Side-chain swaps in a minibinder for alanine acetyltransferase

The target was an alanine acetyltransferase from Alphaproteobacteria, possibly just one domain of it: MIARQLTLEDCQAVADLETQLFDGRFDAADLRALLGKPAFYGAVLPAADKPTTIHAYCLAYITSMQADIIAIGTDKTKQGRGFGRIILQHLIDVTEQQNVAEITLEVAADNMPARRLYDSCGFHVSGVRKNYYYRGENRCDAVIMVRQCDSAFP

The starting design was a 72-residue minibinder: RLREILRESDYPAMDVFLLPRGKRKGRTHYSARLVFYDEDNNPPALSPPLDLELTDDELREIKENGFLRVER

Predicted structure:
Amino acid sequence: MIARQLTLEDCQAVADLETQLFDGRFDAADLRALLGKPAFYGAVLPAADKPTTIHAYCLAYITSMQADIIAIGTDKTKQGRGFGRIILQHLIDVTEQQNVAEITLEVAADNMPARRLYDSCGFHVSGVRKNYYYRGENRCDAVIMVRQCDSAFP
Amino acid sequence: RLREILRESDYPAMDVFLLPRGKRKGRTHYSARLVFYDEDNNPPALSPPLDLELTDDELREIKENGFLRVER
């Protein structure tokens, strides 16, 4: 199972996972529009036996000096198998190949599985955005996490 | 407002993207992410999430096109 860049053919499958996991923050049209932009980077982890089935995905903005993770998700029926780590490591490798200095993200303060994943991949808490997320009538803090690029080869 | 941000940045252009913050009463709330471009159209930098007041027309354009391009 090998992670690869997200293509136009993947947008509906990723949008379906966004609906499953995050109540449809990005639909297929949103993703297709983003693919045309120089800073946008998406990746998917397809099933080895059925390439149209997507186990995990990530969405990011990558610039010359920094990257920002917009989303990472794993199919609910496939969680607990290390797929989130695989897709996150893929993004880390891409950013290191491009000599990006750091990767940042925002994650809900109570999303402990995601926070543990990021921490295990070298991300550290750098701040908090109080009441950043809306959850119906309620609000939730966002934690800001940062990973410094470890460029072993110039 | 967006033109003022670009003017102060010293870059010739930027794209404005939306970052979803969740839903309240069926309406999605957003913050903005700015990606700046140099004279060669390379993106050297991006902003943190910003709580910008965007017009309804600006929001519609970003939703329809994926971004809003601002140039000097």

Every structure and binding effect described here was predicted by computation, and none was measured.

We began with R21Y/L46A in the binder. Following these swaps, the complex showed greatly impaired predicted binding. R21 had hydrogen-bonded to the backbone of the target's Y132 and lain against Y132 and Y134, while L46 had rested on the target's T63, Q66 and D68. The mutant could not be placed on the target with any confidence, so we could not tell which swap mattered. The starting sequence remained our working design.

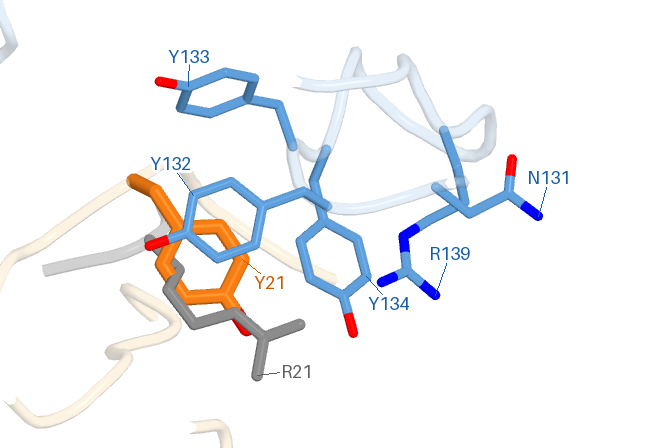
R21Y near the target's N131, Y132, Y133, Y134 and R139, with the old side chain gray, the new one orange and target residues blue. Each close-up shows one of several predicted models, with close polar atoms joined by dashes; only those that persist from model to model count as bonds in the text.

For S31A/P44A, the computed call was better. On the binder's second strand, position 31 gave up a hydrogen bond to the target's Y132 but still touched it. On the third strand, P44 had only grazed the target, whereas alanine made backbone hydrogen bonds to its S64 and M65. Proline has no backbone NH to donate, so replacing it may have helped, though the swaps were not separated. Both were carried forward.

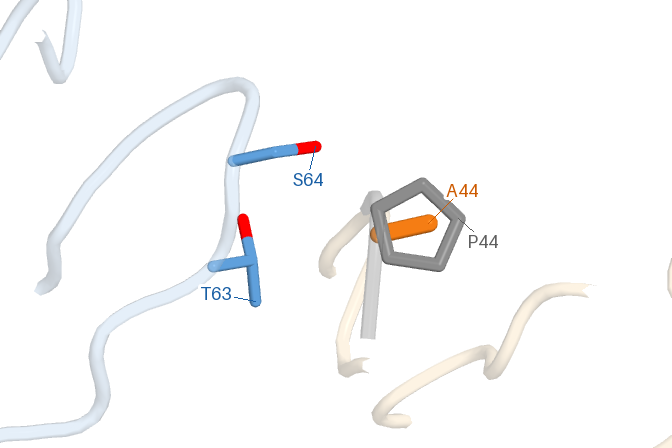
P44A beside the target's T63 and S64.

When R72N was introduced into the working design, predicted binding held about steady. Neither side chain at the binder's C-terminus kept in touch with the target. The backbone bond from binder A44 to target M65 disappeared at no evident cost. We left the swap behind.

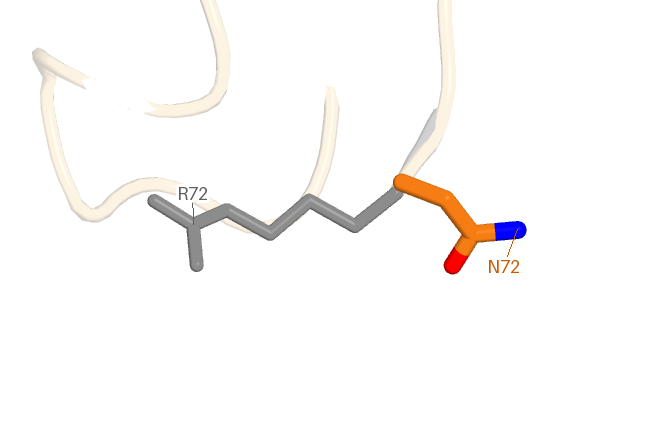
R72N, with no target residue close enough to be drawn.

Predicted binding after K25R/R33K was stronger. In a binder loop, K25 had scarcely reached the target's E137, but the longer arginine settled against it in a salt bridge. On the second strand, K33 retained the contact with target Y61 and the salt bridge to D68, while giving up the one to E106. The new pairing with E137 may have outweighed that loss, but we could credit only the combination, which entered the working design.

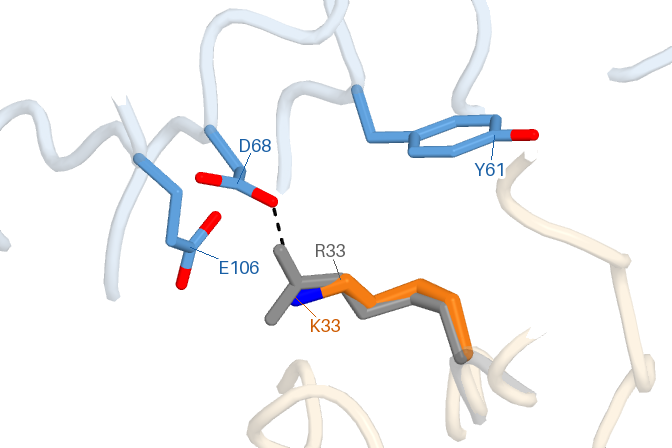
R33K among the target's Y61, D68 and E106.

P48A was essentially binding-neutral in the prediction. Proline and alanine alike only brushed the target's R129 from this binder loop, so there seemed little to gain or lose. P48 stayed.

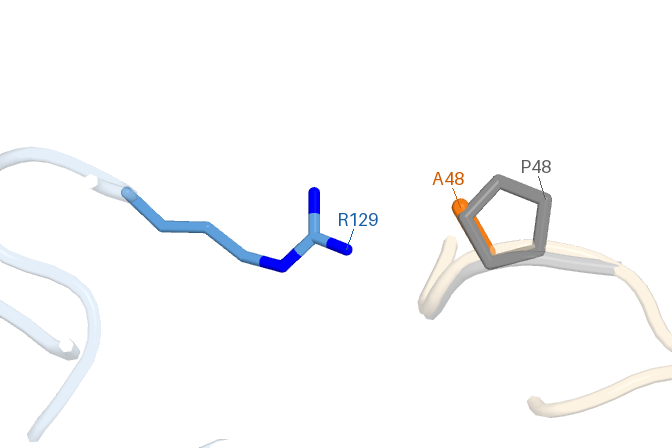
P48A near the target's R129.

With K23A/P43V, the binder was predicted to be far looser than the working design. Alanine preserved the backbone bond from position 23 to the target's G136, but had no charge to pair with target D23. Valine still sat against the target's P38, A39 and T63, but the backbone bond P43 had made to S64 was gone. Either loss could have contributed, and we kept neither swap.

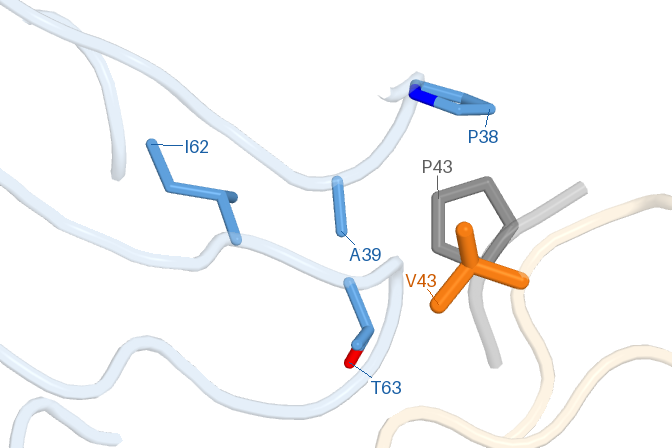
P43V beside the target's P38, A39, I62 and T63.

Following L46Q, the complex showed improved binding in the model. On the binder's third strand, leucine had lain across the target's Y61, T63, Q66, A67 and D68. Glutamine stayed against T63 and Q66, adding hydrogen bonds to T63 and to the backbones of Y61 and Q66. This patch offered polar groups that a hydrocarbon could not satisfy, which probably explained the gain. Q46 joined the working design.

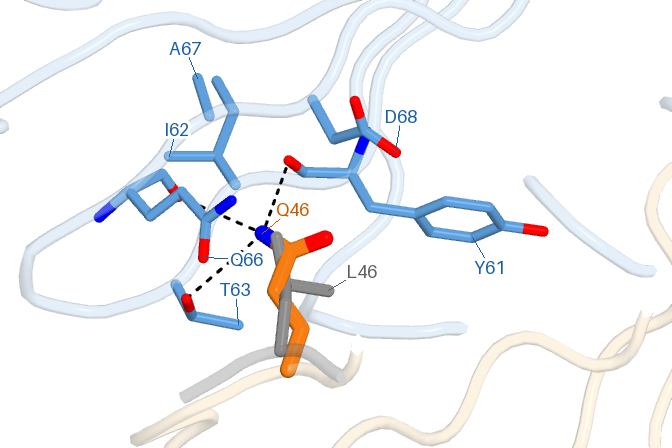
L46Q among the target's Y61, T63, Q66 and D68.

For A31I/F67D, the predicted call was no real difference. Isoleucine touched the target's Y132 as alanine had. Aspartate, in a binder loop, formed a salt bridge with target K37, but the binder's D15 lost its own bridge to that lysine, so one acid may simply have stood in for another. Binder K23 also traded its salt bridge with target D23 for a hydrogen bond to that residue's backbone. We passed over both swaps.

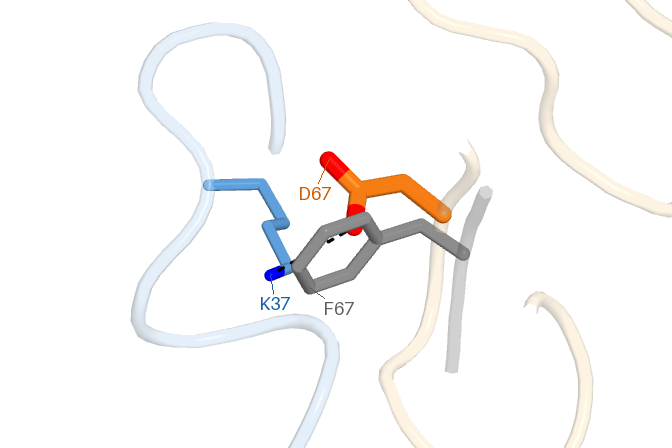
F67D next to the target's K37.

When R24A was introduced, modelled binding hardly moved. This position on the binder's first strand lost its salt bridge to the target's E137 and its contact with G136, keeping only Y134. The neighboring binder R25 still had its own bridge to E137, which may have made the first dispensable. R24 stayed in place.

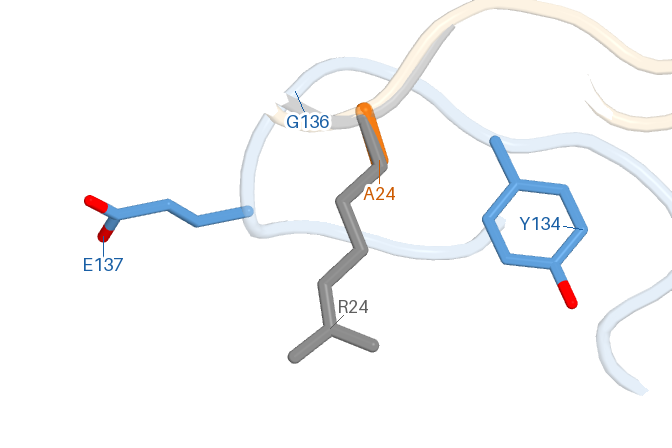
R24A near the target's Y134, G136 and E137.

Binding after F17W/A45E was predicted to be much weaker. On the binder's first strand, F17 had nestled among the target's L34, K37 and Y61, and the larger tryptophan no longer touched L34. Glutamate at 45 only skimmed target T63, as alanine had. A poorer fit of the ring was plausible, but the added charge could not be excluded. The mutant was dropped.

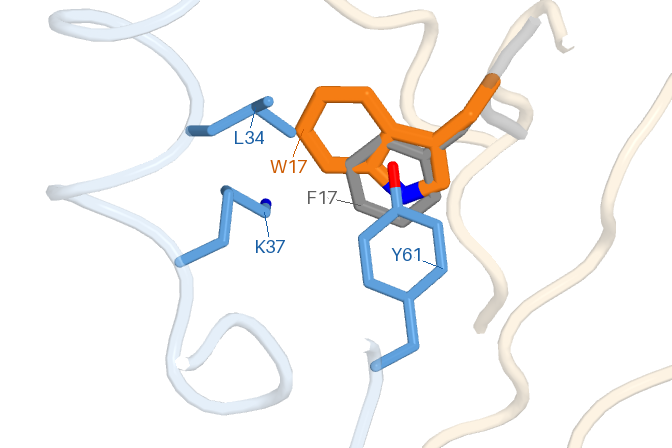
F17W among the target's L34, K37 and Y61.

D15K/A44Y/P49A/F67N was a large predicted loss for binding. Binder positions 15 and 67 both let go of the target's K37, with lysine at 15 replacing an attracting charge by a like one. A49 stayed on target Y132 and gained a backbone bond to R129, but lacked proline's packing against E106 and R129. Y44 made a backbone bond to target M65. Several new hydrogen bonds evidently did not compensate, and no single swap could be blamed. None was kept.

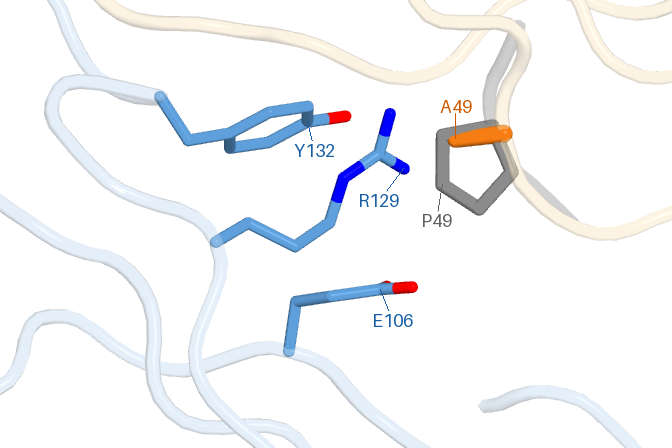
P49A beside the target's E106, R129 and Y132.

With H29Q, the binder was computed to be roughly on par with the working design. Glutamine leaned on the target's Y134 from the second strand just as histidine had, suggesting that this contact did not need a ring. We retained H29.

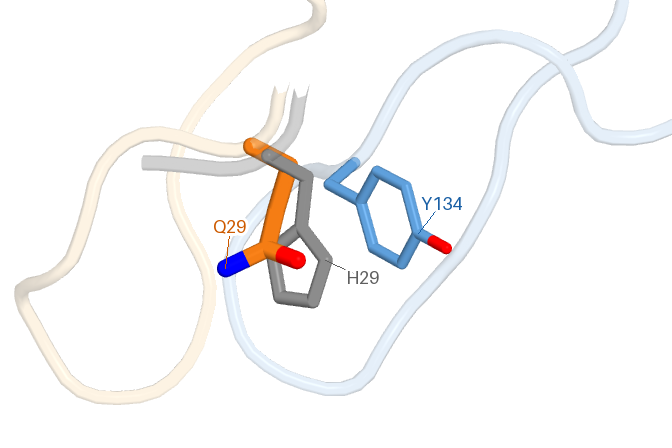
H29Q against the target's Y134.

Following R21M, the complex showed impaired predicted binding. Methionine maintained the backbone pairing with the target's Y134 and lay against Y132 and Y133, but lost arginine's hydrogen bond to the Y132 backbone and its packing on Y134. Removing a positive charge near target R139 might have seemed helpful, yet arginine's polar tip and fit along the tyrosines apparently counted for more. R21 stayed.

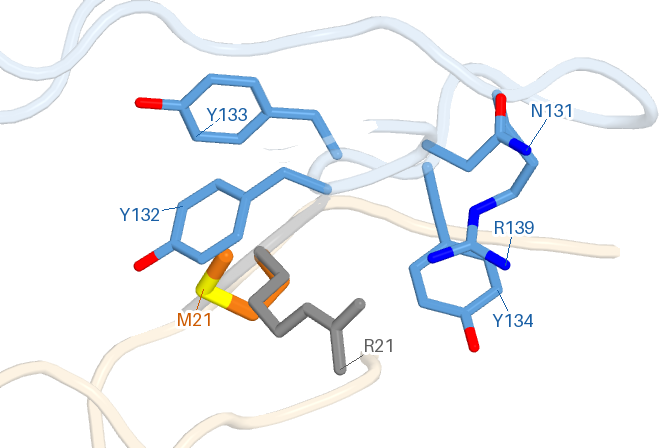
R21M near the target's Y132, Y133, Y134 and R139.

For R25H in the binder, the computed call was little difference. Histidine still touched the target's E137, with a hydrogen bond in place of the salt bridge. A polar partner seemed sufficient there, at least with binder R24 present. The working design was unchanged.

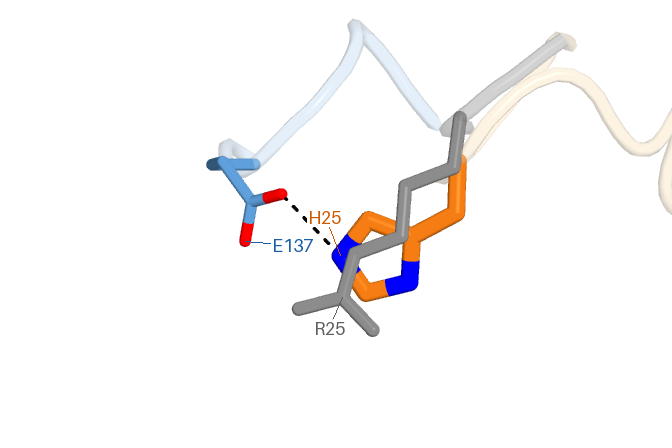
R25H next to the target's E137.

When D15T/K63H was introduced, predicted binding declined sharply. Threonine lost the salt bridge to the target's K37, and histidine, on the binder's second helix, lost lysine's slight contact with target D30. Farther off, binder K23 parted from target D23, and binder Q46 lost its hydrogen bond to target T63. These changes did not readily explain so large a drop, since the same salt bridges and hydrogen bond had gone in A31I/F67D without harm. We discarded the pair.

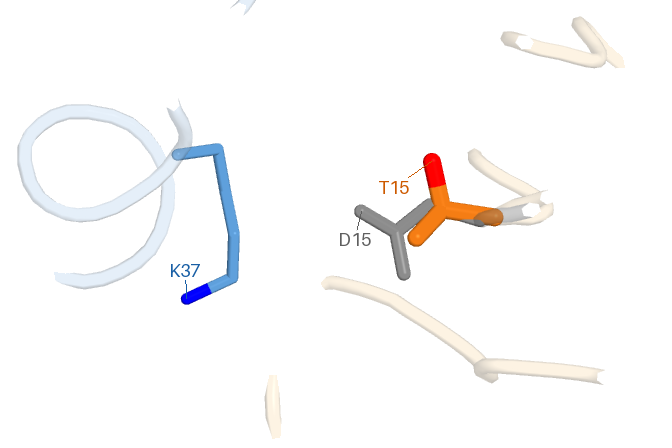
D15T near the target's K37.

Modelled binding after R1M/N41G/A45S/F67A was stronger. Binder positions 1 and 41 stayed clear of the target before and after. S45 came to rest against target M65, its neighbor A44 gained a backbone hydrogen bond to T63, and alanine at 67 still touched target K37. The binder's D15 lost its salt bridge, so that bridge was apparently not essential. A closer fit along the third strand may have helped, though no swap was isolated. All four entered the working design.

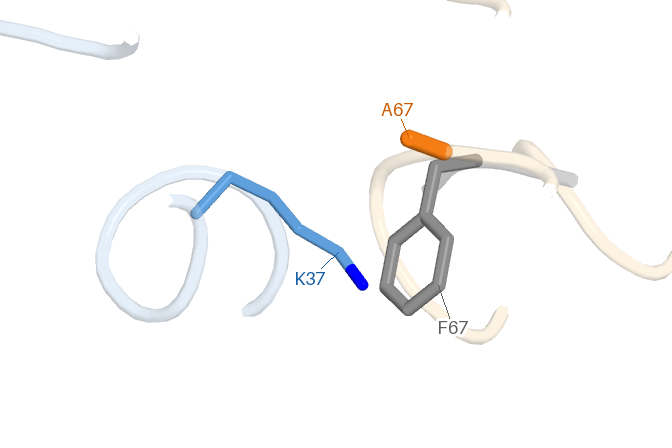
F67A beside the target's K37.

F17W/A31Y/A44G/S45L was a heavy loss for binding in the prediction. W17 retained contact with the target's L34, K37 and Y61 this time, and Y31 still touched Y132. However, G44 lost backbone bonds to target T63 and M65, and L45 left M65. Binder R21 also came away from target Y132, perhaps crowded by the new tyrosine, and binder K23 lost its backbone bond to G136. Both mutants containing W17 had fared badly, but neither tested it alone. We set this one aside.

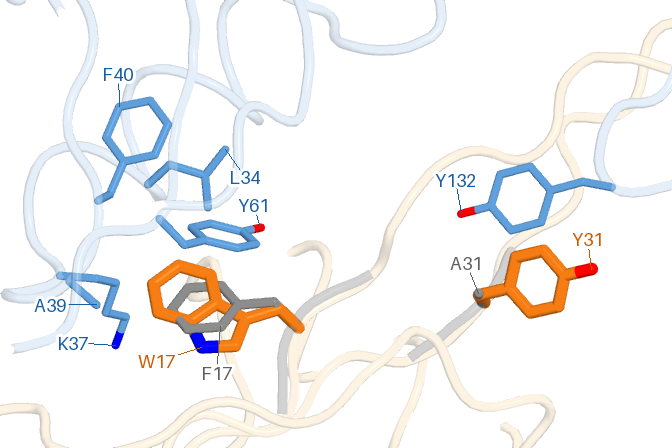
F17W and A31Y with the target's L34, K37, Y61 and Y132.

With H29V/R72N, the binder was expected to bind about as tightly as the working design. Valine touched the target's Y134, as histidine and glutamine had, and position 72 again stayed out of the interface. Neither swap was adopted.

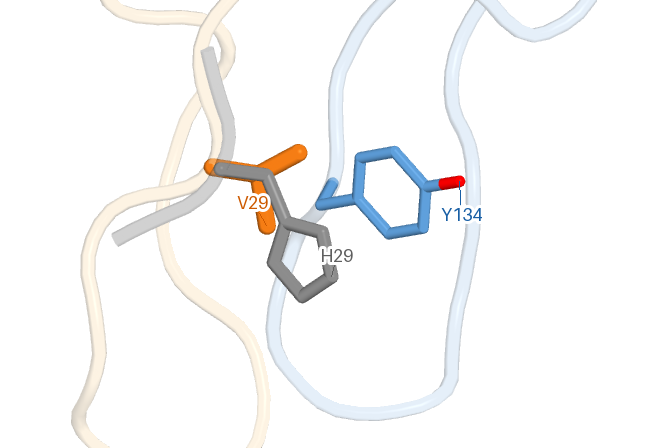
H29V against the target's Y134.

The best design overall therefore carried R1M/K25R/S31A/R33K/N41G/P44A/A45S/L46Q/F67A. It had a confidently modelled interface and was predicted to bind far better than the starting design.

Its sequence was: MLREILRESDYPAMDVFLLPRGKRRGRTHYAAKLVFYDEDGNPASQSPPLDLELTDDELREIKENGALRVER

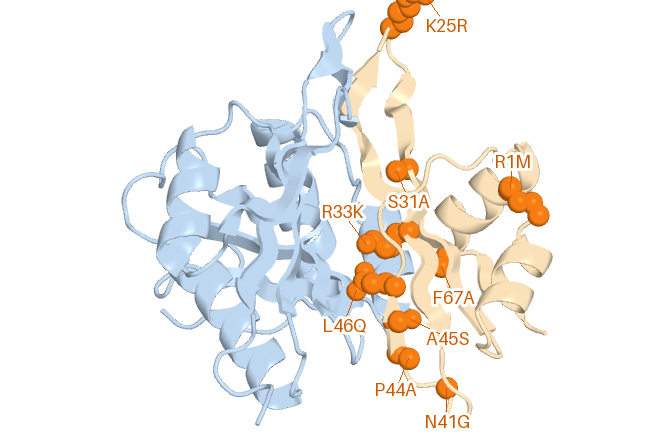
The whole final complex, with the target pale blue, the binder pale orange and the side chains that differ from the start as orange spheres.

So what did this target want? The predictions favored a binder whose strands engaged both the target's Y61 to D68 stretch and its Y132 to E137 stretch. The clearest lessons came from single swaps. Binder position 46 did better with glutamine, which could hydrogen-bond to the target backbone, than with leucine. Position 21 did better with arginine than methionine, lying along the target's tyrosines and bonding to the backbone of Y132.

The other preferences rested on combined swaps or modelled contacts. They favored phenylalanine at binder position 17, against target L34, K37 and Y61, and proline, alanine and serine at 43 to 45, fitting along target T63 to M65. P49 and a small residue at 31 covered target Y132. Positive side chains at binder positions 23, 25, 33 and 63 met the target's D23, E137, D68 and D30, respectively, although histidine served about as well at 25. Binder positions 24, 29, 48, 67 and 72 tolerated change.

The predictions argued against removing the polar tip at 21 and, less certainly, against tryptophan at 17, large aromatics at 21, 31 or 44, and changes that disturbed the backbone bonds around 43 and 44. Salt bridges alone were a poor guide, since several came and went with little change in predicted binding.